The target was the nucleoid-associated protein BUCNMO_363.

Target sequence: MFTKDKINNLMQQAQQMQDKMSQLQEEMAKIEVTGESGAGLVKVTINGIHNCKRVEIDQTLLEDDKEIIEDLATAAFNDAARRIAEEQKKRMSMLSTNTQIPTGFNFPFNF

Starting nanobody (VHH), numbered sequentially along the chain: DVQLVESGGGLVQPGGSLRLSCAASGFTSSRGEMGWFRQAPGKEREFIGAIYVSRGREFYAVSEWGRFTISRDNSKNTLYLQMNSLRPEDTAVYYCAATPYPASDSPSSWDYWGQGTLVTVSS

Here is the predicted structure of the unmutated complex.
Amino acid sequence: MFTKDKINNLMQQAQQMQDKMSQLQEEMAKIEVTGESGAGLVKVTINGIHNCKRVEIDQTLLEDDKEIIEDLATAAFNDAARRIAEEQKKRMSMLSTNTQIPTGFNFPFNF
Amino acid sequence: DVQLVESGGGLVQPGGSLRLSCAASGFTSSRGEMGWFRQAPGKEREFIGAIYVSRGREFYAVSEWGRFTISRDNSKNTLYLQMNSLRPEDTAVYYCAATPYPASDSPSSWDYWGQGTLVTVSS
Repeated sequence: MFTKDKINNLMQQAQQMQDKMSQLQEEMAKIEVTGESGAGLVKVTINGIHNCKRVEIDQTLLEDDKEIIEDLATAAFNDAARRIAEEQKKRMSMLSTNTQIPTGFNFPFNF
Repeated sequence: DVQLVESGGGLVQPGGSLRLSCAASGFTSSRGEMGWFRQAPGKEREFIGAIYVSRGREFYAVSEWGRFTISRDNSKNTLYLQMNSLRPEDTAVYYCAATPYPASDSPSSWDYWGQGTLVTVSS
């Protein structure tokens, strides 16, 4: 059973974890990645909180069928999303190393 | 089951030509892509180009590489890579890849891979 002192210590640890997670989310917002498709003819840039900053479609691609452009944009976005997921994993690992995160605490980066 | 089998690799002199083939079985898709990658010693897999299966639209990773041409024979379900004016820097294992969904230039977006065929360009 928990004593009042143990409950207070757990609450302080939870607050410290919340502060660290907020700081990490702010840092992720500053990270940008670019996904590419169609041999670079479509590029999609997103940040670590998944705001799309830019979609670039090469002028030569505008002569292609609409379906090709839409599929390439889909692929470029998914490539960017994969790169952000990799960056999140790296930063979560560094957070674990640099802080005492309780076992079983889940980091809320899922979307 | 989807299987991709590359062939046509070998030793070729600088300035020479080589045509790679990729026989595909079990792959059908109206929105998929087939493509070529290569991996030189000590490097990551590099996108060469792809063909959009339903439209025949080709994409190439390097625009000044007019030396490489991708084509597909639908009746044989075979993808080709024609390589001309080969240089020693083209020495690599060449991989055929396919996916039924829109693909990026990254290897991770491709579902099916062949075993690779070695191309060596040396005097």

Every structure and every effect on binding described here was predicted by computation rather than measured.

The first mutant, S106D in the nanobody's CDR3, scored level with the starting design. The serine had hydrogen-bonded to R82 on a target helix, and the aspartate lay against that arginine and formed a salt bridge. However, both it and the binder's D105 now sat near the target's D79, and D105 lost a hydrogen bond to the backbone of target A39. These costs probably cancelled the new ion pair, and the start remained the running best.

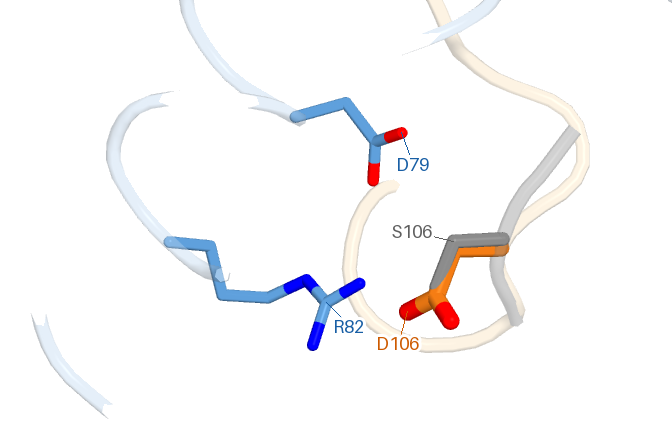
S106D beside target D79 and R82, with the old side chain in gray, the new one in orange and target residues in blue. Each close-up shows one of several predicted models, with close polar atoms joined by dashes; some don't hold up in repeat predictions, and the text doesn't count them.

F59H, in CDR2, came out far behind in the prediction. The phenylalanine had rested on the target's G38, L41 and L72, a nonpolar patch where loop, strand and helix meet. With histidine, the complex could not be modelled reliably. A smaller, more polar ring presumably covered that patch poorly.

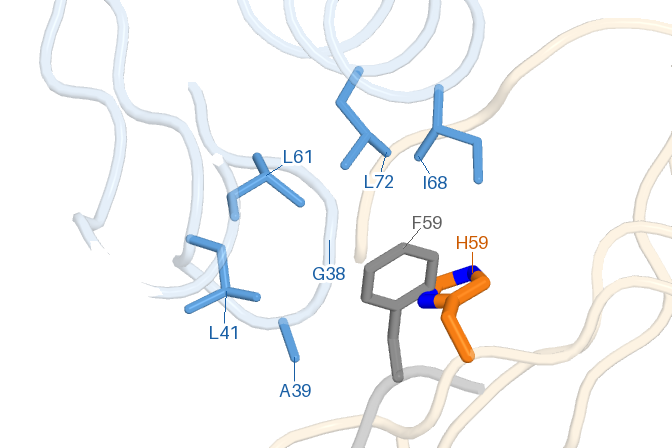
F59H laid onto the earlier design's pose, with target G38, L41, I68 and L72.

Also in CDR2, R57Y was predicted to be severely damaging. The arginine had done two jobs, lying against the target's D64 and I68 and pairing its charge with D64. The mutant had no dependable docking to inspect, but a rigid, neutral ring could not have supplied the salt bridge and may have fitted the space badly.

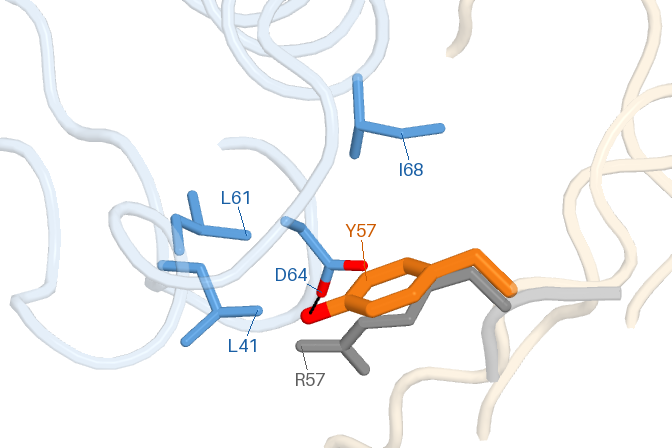
R57Y among target L41, L61, D64 and I68.

The CDR3 edit D105H was predicted to be tolerated, with no gain to carry forward. The aspartate had made a main-chain hydrogen bond with the target's strand residue E36, touched S37 and A39, and hydrogen-bonded to the backbone of G38, A39 and G40. It had also placed its charge beside that of E36. Histidine kept a backbone bond to E36, added another hydrogen bond to it, and leaned on E36 and A39. The bonds to the target loop disappeared, as did the contacts of binder F47 with target A39 and binder S108 with target R82. Relief of repulsion seems to have balanced those losses.

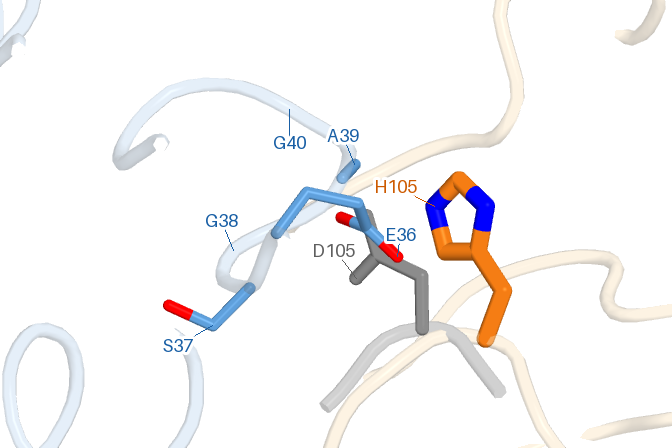
D105H along the target segment from E36 to G40.

P102N scored far below the running best. This CDR3 proline had sat against the target helix at D71 and A75, and no convincing complex emerged with asparagine. Proline offers a compact nonpolar surface and restrains its own backbone, so the edit may have cost both packing and loop shape.

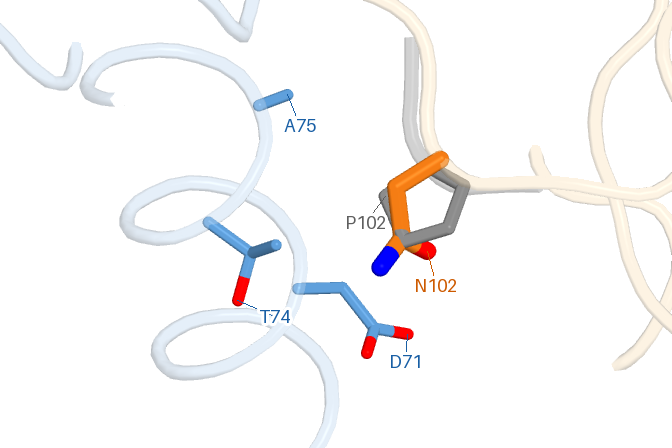
P102N facing target D71, T74 and A75.

With R57N, the nanobody fell far behind in the prediction. Its placement on the target became uncertain, leaving no new contacts to interpret. Asparagine is short and uncharged, and probably replaced neither the arginine's salt bridge to target D64 nor its reach across I68.

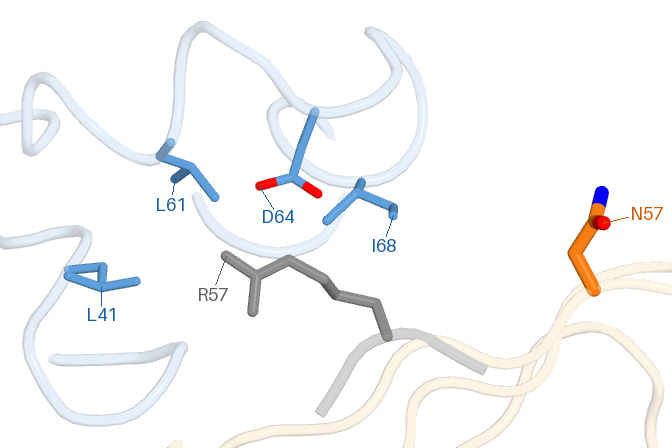
R57N superimposed on the earlier design's pose, with target L41, L61, D64 and I68.

Y52D, in CDR2, scored about the same as the running best and was not kept. The tyrosine had contacted the target's I68 and D71 and hydrogen-bonded to D71. Aspartate still touched I68 but brought a like charge close to D71, while the binder's R55 gained packing against target E67. That rearrangement may have compensated, though the contacts did not really explain why so unpromising a swap was tolerated.

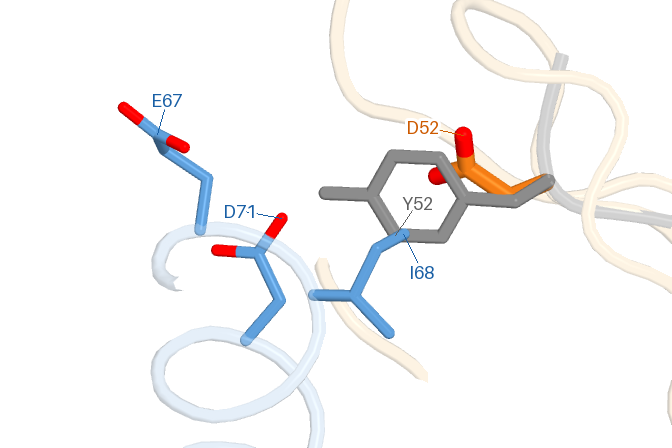
Y52D next to target E67, I68 and D71.

The S106F mutant came out neither ahead nor behind. The phenyl ring lay against the target's R82 in place of the serine's hydrogen bond, and the binder's S108 lost its own bond to R82. Serine, aspartate and phenylalanine had now fared alike here, suggesting that little depended on how CDR3 met this arginine. Serine stayed.

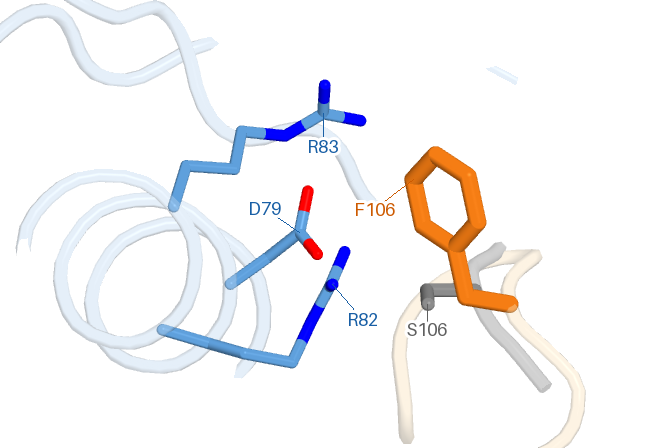
S106F with target D79, R82 and R83.

Nearby in CDR3, S104L was predicted to be highly damaging. The serine had nestled against D79 on the target helix, whereas the leucine mutant could not be placed with confidence. A bulky hydrophobic side chain was probably hard to accommodate so close to a carboxylate.

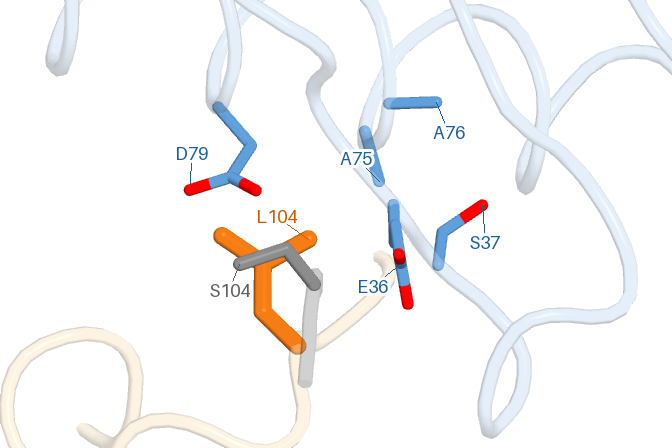
S104L amid target E36, S37, A75, A76 and D79.

In CDR1, R31Y scored below the running best. The arginine had formed a salt bridge with the target's D71, and the tyrosine found no lasting partner. The simplest reading was that a useful charge pair had been removed with nothing in return.

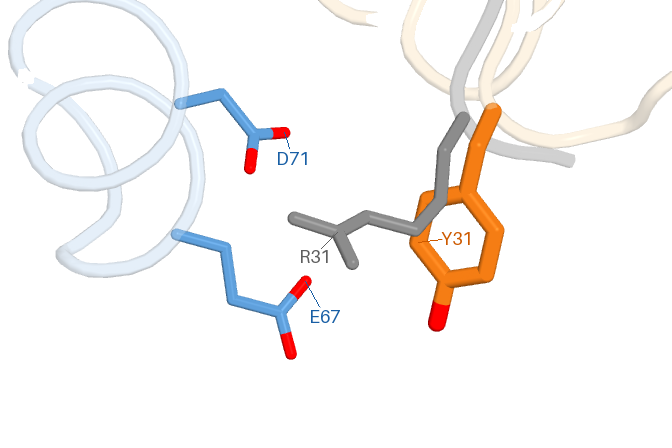
R31Y opposite target E67 and D71.

F59Y finished far behind in the prediction. It added only a hydroxyl to the ring that had covered target G38, L41 and L72, yet no trustworthy binding mode remained. The patch may have had no room for the extra atom, or no partner for a buried polar group, which would also fit the histidine result.

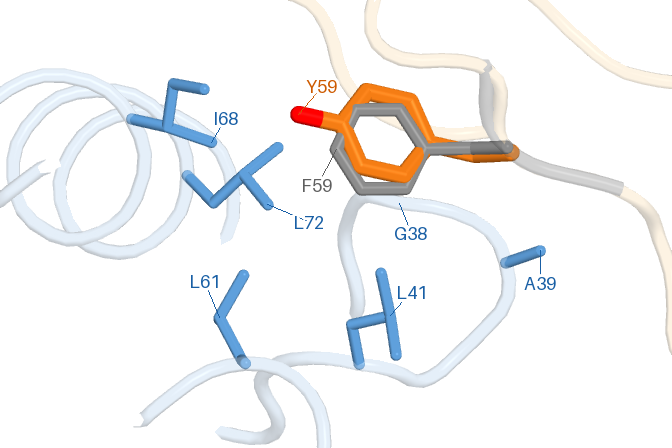
F59Y with target G38, A39, L41, L61, I68 and L72.

Lengthening the CDR3 acid with D105E was predicted to be damaging. The aspartate's bonds to the target's E36 and G38 to G40 gave way to an ill-defined complex. An extra methylene probably pushed the carboxylate out of register with the loop backbone while retaining the unfavorable charge near E36.

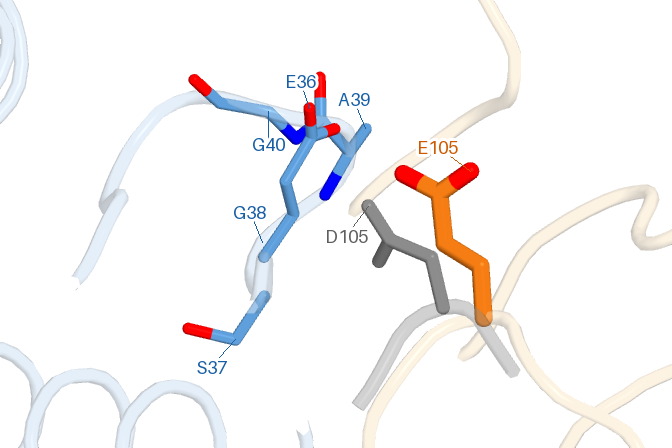
D105E beside target E36, S37, G38, A39 and G40.

D105Q scored below the running best as well. Glutamine kept only a contact with target A39, losing the aspartate's hydrogen bonds, and binder S108 let go of target R82. Removing the charge was apparently insufficient when, unlike histidine, the replacement made no bond to target E36.

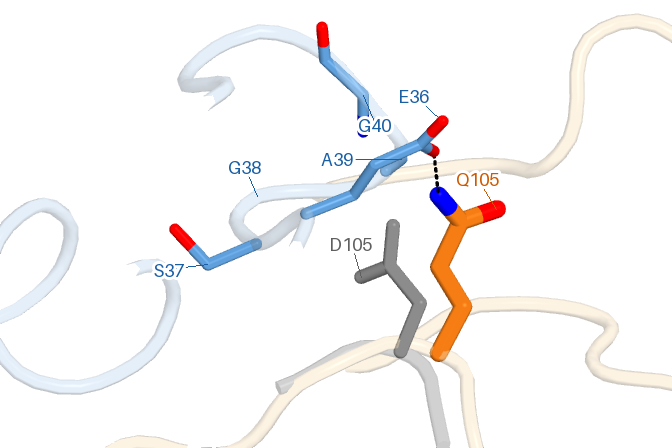
D105Q against target residues E36 through G40.

D105S came out ahead in the prediction and became the running best. Serine gave up the aspartate's bonds to the target loop, but kept a backbone hydrogen bond to target E36 and made a further hydrogen bond to it where like charges had faced each other. Histidine had bonded similarly, but at the expense of the binder's F47 and S108 contacts. Serine's small size probably let it satisfy E36 without that disturbance.

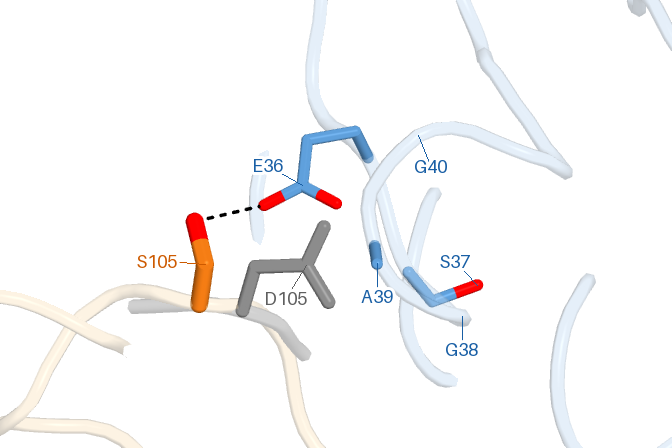
D105S with target E36 and the adjoining S37 to G40.

Made on the S105 background, R57H scored below the new running best. Histidine still lay against target D64 and I68, but offered D64 a hydrogen bond in place of a salt bridge. The binder's R55 lost its packing on target D65 and I68, while its R31 gained a salt bridge to target E67. Together with the tyrosine and asparagine mutants, this pointed to a need for arginine's charge and reach.

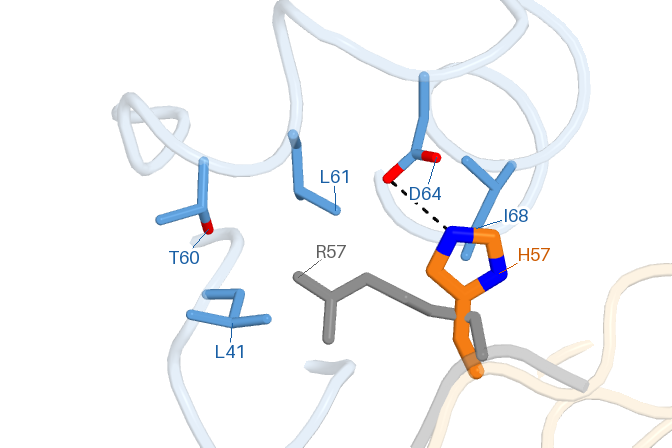
R57H near target L41, T60, L61, D64 and I68.

Y52V was predicted to be damaging. In the running best, the tyrosine now hydrogen-bonded to both E67 and D71 of the target and lay across these and I68. Valine retained only the I68 contact. Since aspartate had been tolerated, polarity may have mattered more here than the ring, although that edit was tested before S105 was in place.

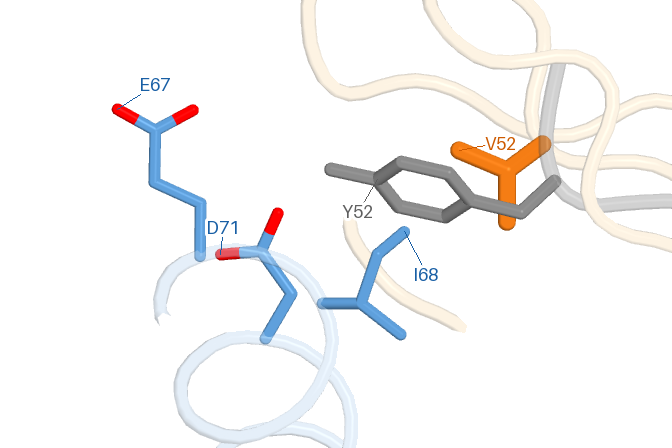
Y52V facing target E67, I68 and D71.

The F59V mutant scored far below the running best. Phenylalanine's seat on target G38, L41 and L72 was replaced by no reliable arrangement. Valine is nonpolar but short and branched, so hydrophobicity alone seemed inadequate. All three substitutions here were consistent with a site that needed the size and nonpolar face of a phenyl ring.

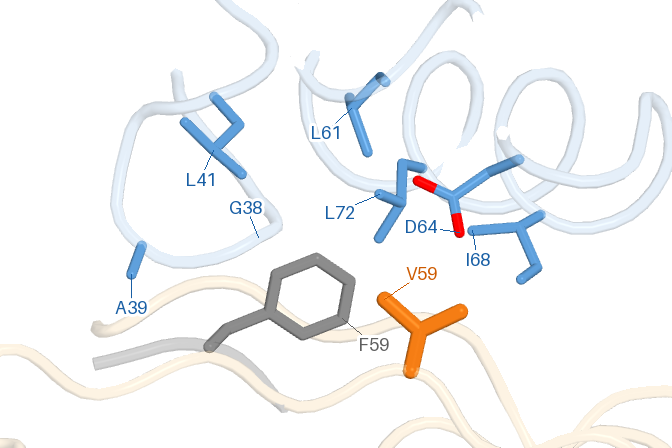
F59V overlaid on the earlier design's pose, with target G38, L41, L61, I68 and L72.

Y101F, in CDR3, was predicted to be advantageous and was carried forward. The tyrosine had made no consistent contact with the target, whereas phenylalanine settled against the helix at D71 and T74. Elsewhere, binder R55 lost its packing on target D65. Without a hydroxyl to keep solvated, the ring was probably freer to lie on the helix surface.

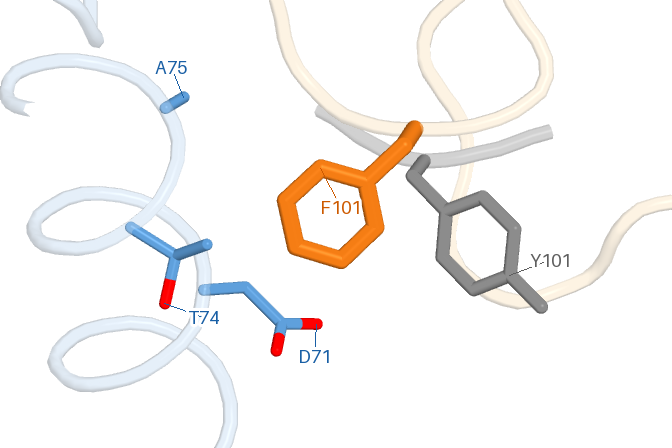
Y101F alongside target D71, T74 and A75.

The best design overall combined D105S and Y101F. It scored far above the start, although its predicted interface was only moderately confident.

Final sequence: DVQLVESGGGLVQPGGSLRLSCAASGFTSSRGEMGWFRQAPGKEREFIGAIYVSRGREFYAVSEWGRFTISRDNSKNTLYLQMNSLRPEDTAVYYCAATPFPASSSPSSWDYWGQGTLVTVSS

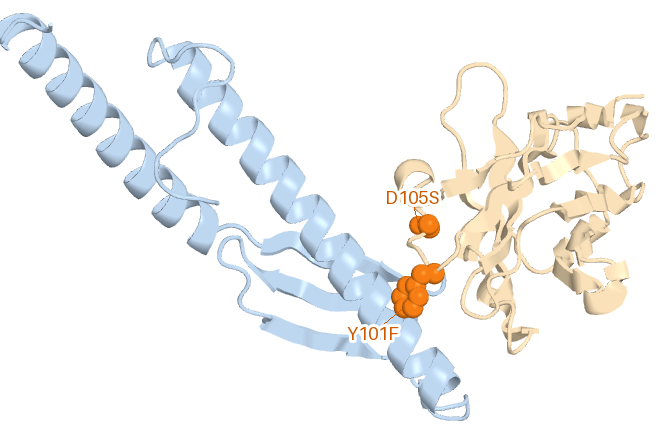
The whole final complex, with the target in pale blue, the binder in pale orange and the side chains changed by D105S and Y101F as orange spheres.

Taken together, the predictions favored a binder that met the target's acidic stretch with arginines: R31 against D71, R57 against D64, and the untested R55 against D65 and E67. Beside them, binder position 52 appeared to suit a polar side chain, with tyrosine bonding to target E67 and D71. The target's nonpolar patch at G38, L41 and L72 called for phenylalanine at binder position 59. In CDR3, the preferred pattern was phenylalanine at 101 and proline at 102 against the target helix, followed by small hydrogen-bonding serines at 104 and 105 facing target D79 and E36. Binder position 106 was permissive.

The changes to avoid, by these predictions, were removing the arginine at 31 or 57, shrinking the ring at 59 or making it more polar, placing a small nonpolar residue at 52, giving up the proline at 102, adding hydrophobic bulk at 104, and putting a long, flexible side chain such as glutamate or glutamine at 105.